# Binder Edits Against a Zinc-Ribbon Protein

The target is a zinc-ribbon domain containing protein from Pseudoalteromonas, and the binder is a 92-residue minibinder.

Target sequence: MYLNHPRYGNKPITTNTSVTIEAIENAHWRYSRLKYFPNTVILADIKKQNYAIFPRTLYVDIEEHCETCSKAFIFFAQEQQYWFEILGFWVDSHCTRCFECRKHARYILTLRKRYDMLTSLANKTASEKTQRIELANTLYCLGIIKNINKVRD

Starting binder sequence: MIEAIIRRLDPARPADDEAVDDLLRRVVADLRRAYPGSSYRFRREGNLYAIKFEYREDGRRKVLVAEFRYDPDTGRLSLLSFQIVEADPDPD

In silico complex, binder last:
Amino acid sequence: MYLNHPRYGNKPITTNTSVTIEAIENAHWRYSRLKYFPNTVILADIKKQNYAIFPRTLYVDIEEHCETCSKAFIFFAQEQQYWFEILGFWVDSHCTRCFECRKHARYILTLRKRYDMLTSLANKTASEKTQRIELANTLYCLGIIKNINKVRD
Amino acid sequence: MIEAIIRRLDPARPADDEAVDDLLRRVVADLRRAYPGSSYRFRREGNLYAIKFEYREDGRRKVLVAEFRYDPDTGRLSLLSFQIVEADPDPD
Repeated sequence: MYLNHPRYGNKPITTNTSVTIEAIENAHWRYSRLKYFPNTVILADIKKQNYAIFPRTLYVDIEEHCETCSKAFIFFAQEQQYWFEILGFWVDSHCTRCFECRKHARYILTLRKRYDMLTSLANKTASEKTQRIELANTLYCLGIIKNINKVRD
Repeated sequence: MIEAIIRRLDPARPADDEAVDDLLRRVVADLRRAYPGSSYRFRREGNLYAIKFEYREDGRRKVLVAEFRYDPDTGRLSLLSFQIVEADPDPD
């Protein structure tokens, strides 16, 4: 049972592209050490990728376990295509957290950055003072800030 | 500190591919001492060599990409790429 990805679902996506196991494991340095689904191959457009010498010549659905929640998920070949051909991430990157844990971590990071920014302001408007207190309370409730005095008054 | 370990290859003049392999294995051994629990892979295609080294630093997973051209006539290893990338970037 795999966690759901809102775009790609929770099951391997079979394709009509047939390649050998050797071709898959030569396509990218990570693949020989990963559990992947051989019938899910998408051929890559390496002209769109960021790499120096060794492109990722194909994508394949990969079974992973989220390093945050430990639950099983799929790093989809279609997501890899988007990462490496549209977003321009270096082809050596890899997905180690499920969609929901990534989303939650980014939410936390955004709150911490805004809180730190507001805290550093010398002259806050009334709205900024209120926002800082609300952020501090949220961060305290999430266990990020341990000092209750940051949320008082 | 990773760059310093990789740069130890700059003055090296390995005589053949076996000597290149030995040098790269020593570099990785030093990297693994500095970053316990890391993993790595070597890649080679002709005279092109790569070290892919995955490690943790400050709670973040990173990949060192170090890629070289070996000139067997001179023994020179030319560093073509030195990149440290986030292993788990934020696509959103």

The target site mixes aromatic and greasy residues (W29, I53, F54, W83, F89, W90) with charged ones: R30, R33, R97, R102 and R106 are positive, E67 and D92 negative. The binder meets it with four strands and a C-terminal loop. Both chains have an E67 and a D92, so the text says whose is meant. Structures and binding effects here are all computed; they may be plausible, but nobody has measured them.

The template is the running best. It begins as the starting design, and a candidate replaces it only if predicted to bind better.

1. Were the binder to carry Y40W, R56Y and Q83M on its strands and A87L in its loop, how would it fare against the target relative to the template?
Result: Likely worse, by prediction, so the template stays. W40 keeps the backbone H-bond to R33, and M83 still rests on W90. Y56 loses the salt bridge R56 made with the target's E67. L87 keeps its backbone pairing with H94 and adds contact with H94 and T96. The contacts don't show which edit costs the most.

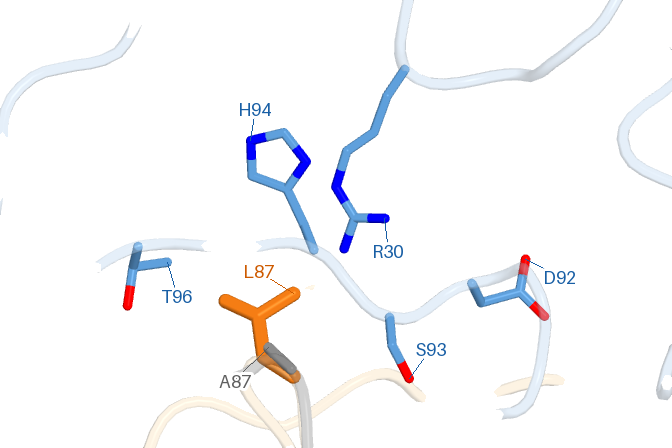
Close-up of A87L, with the old side chain in gray, the new one in orange and the target's R30, D92, S93, H94 and T96 in blue. Dashes in these pictures mark polar contacts in a single prediction; the text counts only contacts that most of the models share.

2. Is the pair E54Q (strand 2) and S81T (strand 4) likely to be harmful to binding?
Result: No, likely neutral in the model, and the template stays. E54 forms a salt bridge with R30; Q54 replaces it with an H-bond. T81 settles against A52, which S81 only grazes. The backbone H-bond from the binder's D92 to R106 disappears. Glutamine is uncharged but still polar, which may be enough beside R30.

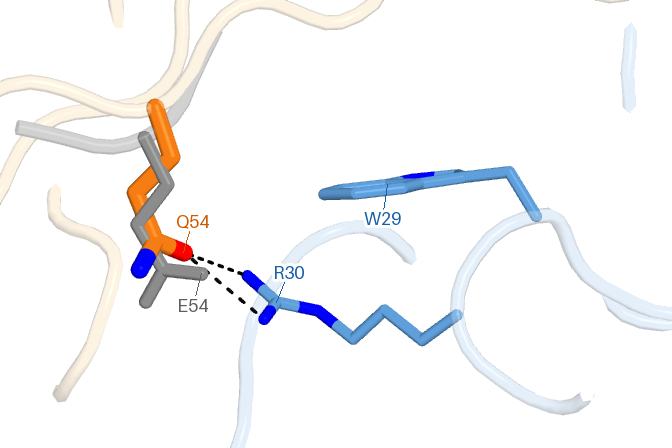
Close-up of E54Q beside the target's W29 and R30.

3. Kindly say what you would expect D88N and P91F, both in the loop, to do to the strength of binding, if anything.
Result: Probably weaken it, by prediction; the template is unchanged. N88 still H-bonds to T96 and touches it, but loses D88's salt bridge with R97. P91 lies against W83, F89 and R102, whereas F91 finds no lasting partner. The binder's D90 and D92 also lose their links to R106. So many lost contacts fit the drop, though the two edits can't be separated.

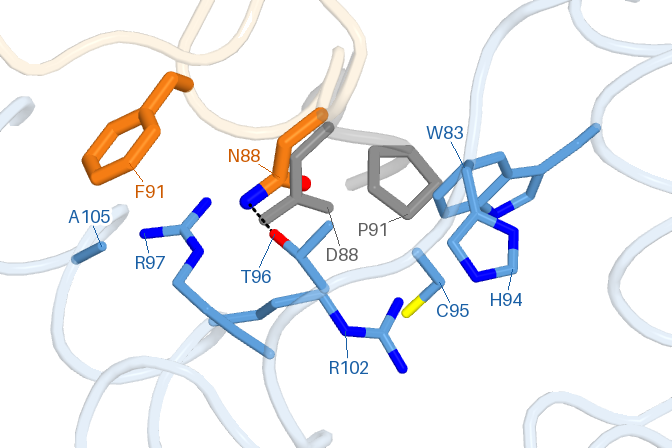
Close-up of D88N and P91F near the target's W83, H94, C95, T96, R97, R102 and A105.

4. Would one anticipate the R43M, E45R, K52Y variant, edited on strands 1 and 2, to bind the target less well than the template?
Result: No; better binding is anticipated, and all three edits carry forward. M43 and R45 both stay against F54, as R43 and E45 did. Y52 keeps K52's contact with W29 and D92 but gives up the salt bridge with D92. The binder's D92 loses its backbone H-bond to R106. One inference is that uncharged methionine suits greasy F54 better than arginine does, but the three edits came together.

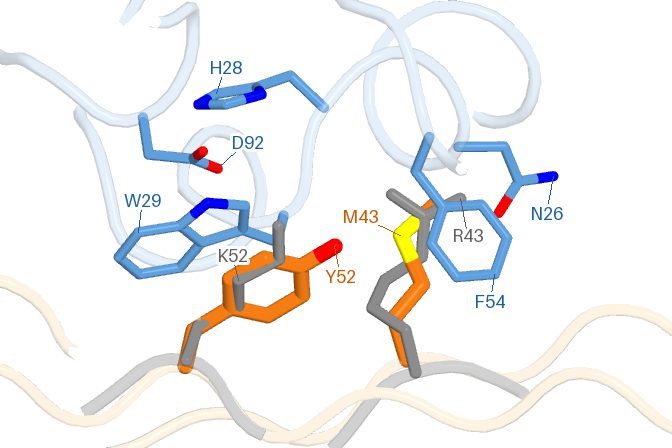
Close-up of K52Y and R43M near the target's N26, H28, W29, F54 and D92.

5. Does the strand 1 pair Y40H and M43D do anything to binding at all?
Result: Yes, it is predicted to weaken it, and the template stays. H40 loses the backbone H-bond to R33, and D43 only grazes F54, where M43 sits firmly. L48 leaves I53, A50 leaves F54 and Y52 leaves D92, while V65 gains A52 and I53. A charged aspartate is probably a poor match for F54.

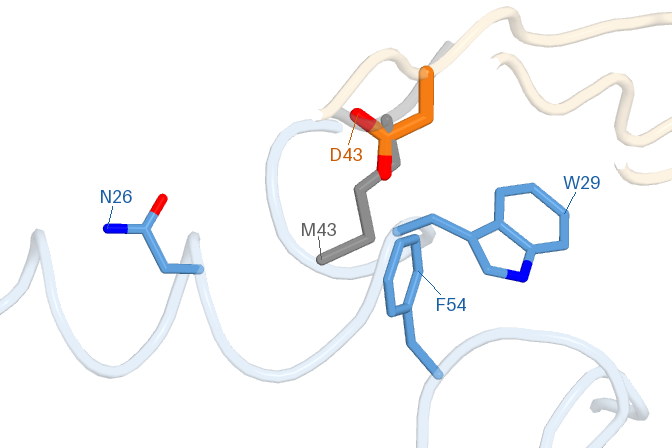
Close-up of M43D near the target's N26, W29 and F54.

6. I only have budget for variants that improve binding. Do S81A (strand 4) and D88E (loop) qualify?
Result: They don't; predicted binding is flat, and the template stays. A81 grazes A52 just as S81 does. E88 keeps the H-bond and contact with T96 and still sits near the target's like-charged E67, but loses the salt bridge with R97. Elsewhere, the binder's E67 gains F54 and L48 loses I53. The R97 salt bridge may matter little in this setting.

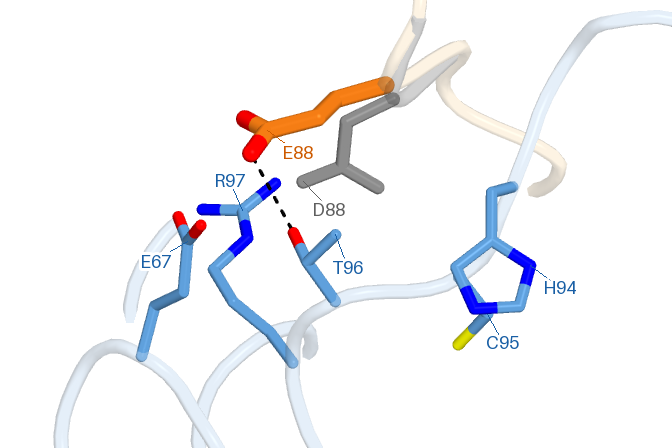
Close-up of D88E near the target's E67, H94, C95, T96 and R97.

7. Were the binder to carry R41D, Y52R, E67I and L80V, one edit on each strand, how would it fare relative to the template?
Result: Likely worse, by prediction; the template holds. D41 gains a salt bridge with R33 but loses R41's contact with W29 and H-bond to S32. R52 keeps W29, drops D92 and comes close to R30. I67 touches I53 and F54 but loses the H-bond to I53's backbone. V80 still meets I53. Placing R52 near R30, positive against positive, probably doesn't help.

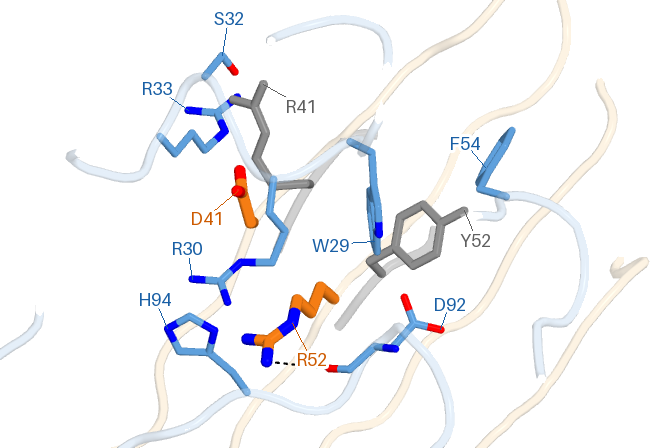
Close-up of Y52R and R41D near the target's W29, R30, S32, R33, F54, D92 and H94.

8. Is the set Y40L, A50R and R61G, on strands 1, 2 and 3, likely to be harmful to binding?
Result: Yes, likely harmful in the model, so the template remains. L40 loses the backbone H-bond to R33 and only brushes that residue. R50 still lies on F54, as A50 did. G61 has no side chain to keep R61's salt bridge with the target's E67. M43 and R45 also come off F54. Losing the charge pair at 61 may contribute, but nothing isolates it.

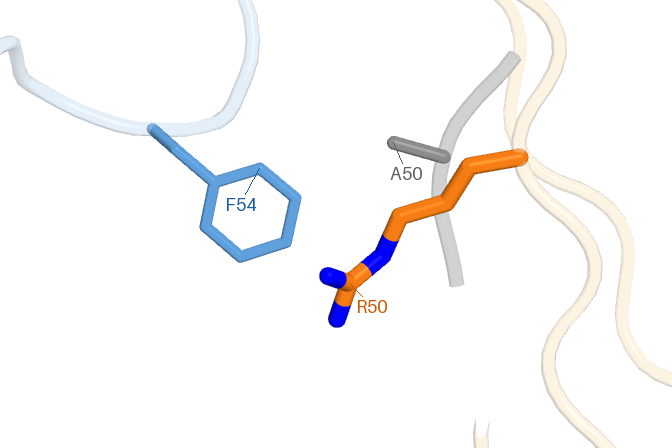
Close-up of A50R beside the target's F54.

9. Kindly say what you would expect R45Q (strand 1), E67Q (strand 3) and D88L (loop) to do to the strength of binding, if anything.
Result: Probably weaken it greatly, by prediction; the template stays. In the template, R45 lies on F54, the binder's E67 H-bonds to I53's backbone, and D88 holds T96 and R97. The model can't place this variant reliably on the target, so no new contacts can be read and the cause stays open.

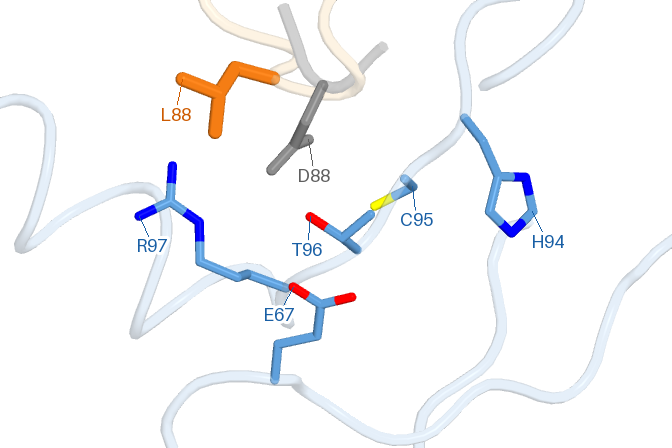
Close-up of D88L near the target's E67, H94, C95, T96 and R97.

10. Would one anticipate the L48I, R56Q variant, edited on strand 2, to bind the target less well than the template?
Result: No, comparable binding is anticipated, and the template stays. I48 moves from I53 to neighboring F54, so one greasy contact replaces another. Q56 loses R56's salt bridge with the target's E67. R61 pairs with that same glutamate in the template, which may be why the loss costs little.

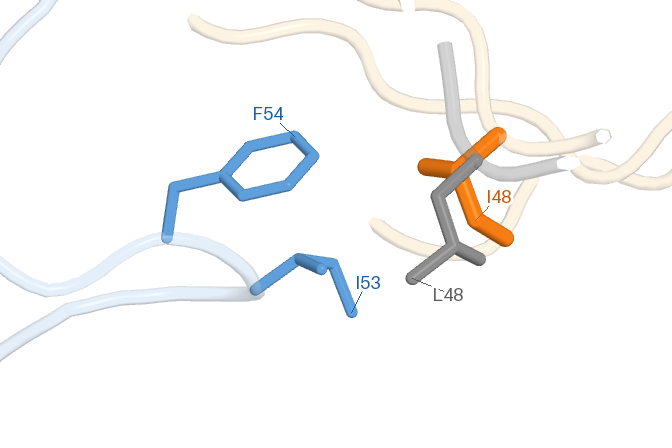
Close-up of L48I near the target's I53 and F54.

11. Do R41Q (strand 1), L48I and E54K (strand 2), and A87L (loop) do anything to binding at all?
Result: Yes, together they are predicted to weaken it severely; the template stays. R41 touches W29 and R33 and H-bonds to S32, L48 meets I53, E54 pairs with R30, and A87 pairs backbone to backbone with H94. No reliable placement emerges for the variant. K54 would put a positive charge where R30 had a negative partner, a possible factor but not a proven one.

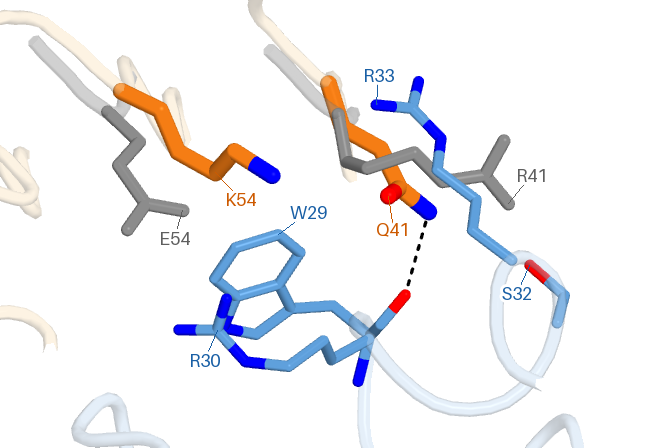
Close-up of R41Q and E54K near the target's W29, R30, S32 and R33.

12. I only have budget for variants that improve binding. Does the strand 1 pair S39D and R41G qualify?
Result: It qualifies; predicted binding goes up, and both edits join the template. S39 has no lasting contact, while D39 forms a salt bridge with R33. G41 gives up R41's H-bond to S32 and most of its touch on W29, but also removes a positive charge from beside R33. Y40 gains contact with R33, and M43 gains H28. L48 loses I53, R61 loses the target's E67, and V65 loses D92. Better charge matching at R33 is a likely reason.

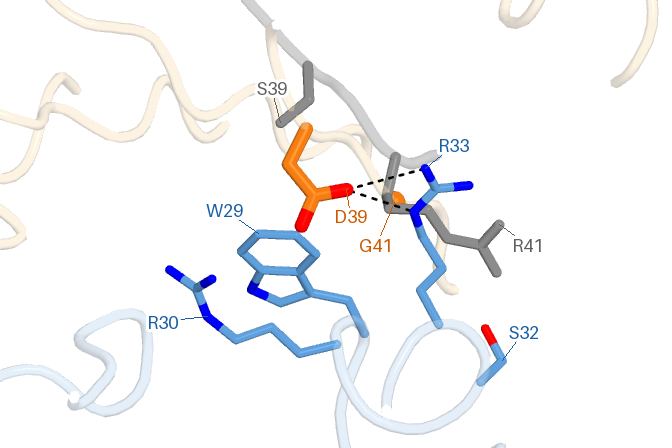
Close-up of R41G and S39D near the target's W29, R30, S32 and R33.

13. Were the binder to carry L48K and Y52I (strand 2), V65W (strand 3) and D92E (loop), how would it fare relative to the template?
Result: Likely far worse, by prediction, so the template stays. K48 has no lasting contact, and I52 keeps W29 but loses D92. W65 adds W29, F54 and D92 to V65's A52 and I53. E92 swaps the salt bridge with R106 for one with R102, and lies near the target's like-charged E79. M43 loses H28 and A50 loses F54. The extra tryptophan contacts evidently don't rescue the set.

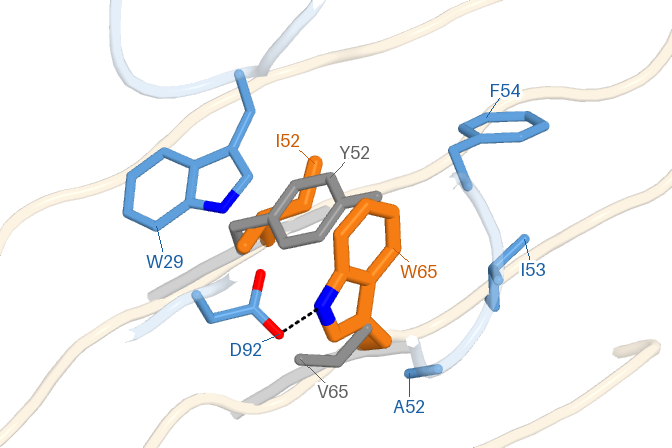
Close-up of V65W and Y52I near the target's W29, A52, I53, F54 and D92.

14. Is the set V63L (strand 3), V85R (strand 4), D88V and D92Q (loop) likely to be harmful to binding?
Result: No, likely beneficial in the model, and all four edits carry forward. L63 keeps W29 and D92 and adds W90, where R85 also rests, as V85 did. V88 touches T96, while D88 had no lasting contact in this template. Q92 trades a salt bridge with R106 for a backbone H-bond to it, plus contact with L87 and F89. R45 gains an H-bond to I53's backbone, L48 returns to I53, and R61 regains the target's E67. Leucine's larger greasy surface may help at W90, but no single edit earns the credit.

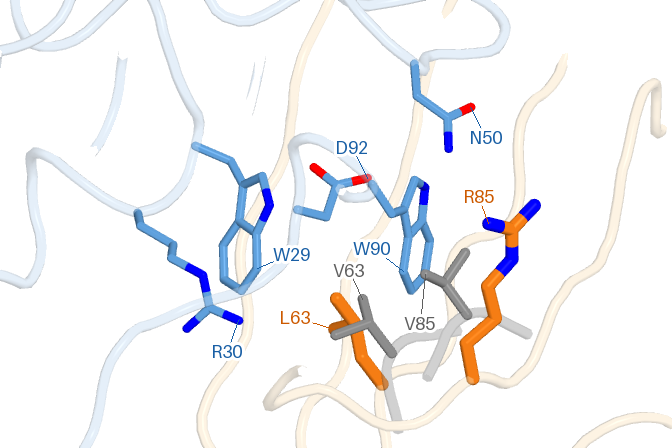
Close-up of V63L and V85R near the target's W29, R30, N50, W90 and D92.

15. Kindly say what you would expect Y52F (strand 2) and V88I (loop) to do to the strength of binding, if anything.
Result: Probably weaken it, by prediction; the template stands. F52 keeps both W29 and D92, losing only tyrosine's hydroxyl. I88 lets go of T96 and just brushes H94. The whole binder shifts: D39 gains R30, but R45 and the binder's E67 lose their H-bonds to I53's backbone, and L48 loses I53. The contacts don't say which edit starts the shift.

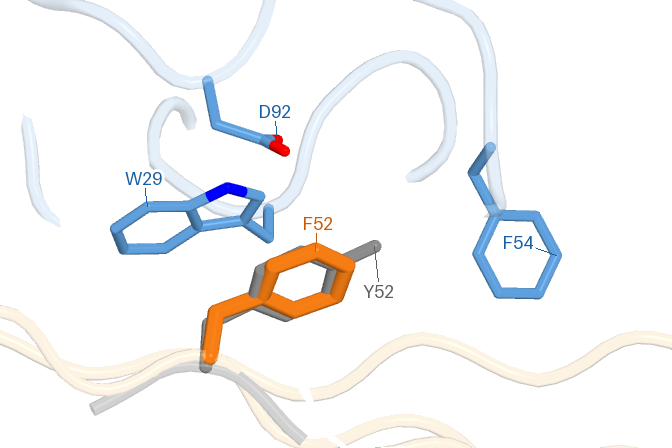
Close-up of Y52F near the target's W29, F54 and D92.

The overall best is therefore the template from candidate 14, predicted to bind far better than the starting design. It carries S39D, R41G, R43M, E45R, K52Y, V63L, V85R, D88V and D92Q.

Final binder sequence: MIEAIIRRLDPARPADDEAVDDLLRRVVADLRRAYPGSDYGFMRRGNLYAIYFEYREDGRRKLLVAEFRYDPDTGRLSLLSFQIREAVPDPQ

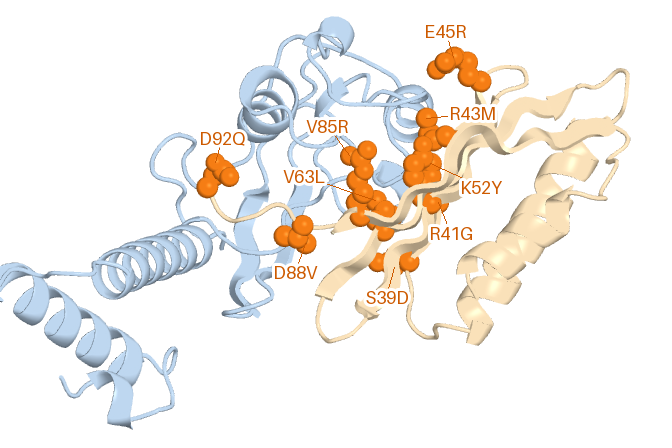
The whole final complex, target in pale blue and binder in pale orange, with the side chains that differ from the start as orange spheres.

What does this target want from a binder? Around R30 and R33, the predictions favor acids at 39 and 54. Glutamine at 54 appears tolerable, while lysine there appears only in a badly failing set. Around W29, I53 and F54, they favor methionine at 43, leucine at 48 and tyrosine at 52; isoleucine at 48 is neutral in one pair. Arginine, isoleucine and phenylalanine at 52 all sit in losing sets, though never alone. Glutamate at 67 holds I53's backbone, and both of its replacements also fall in losing sets.

Leucine at 63 and arginine at 85 suit W90, and arginine at 61 answers the target's E67, while arginine at 56 looks dispensable. In the loop, the predictions favor valine at 88, proline at 91 and glutamine at 92. They advise against aspartate at 43, and suggest caution over replacing Y40 or enlarging A87, since every set that does so loses. Most edits were tried in company, so these are leanings, not rules.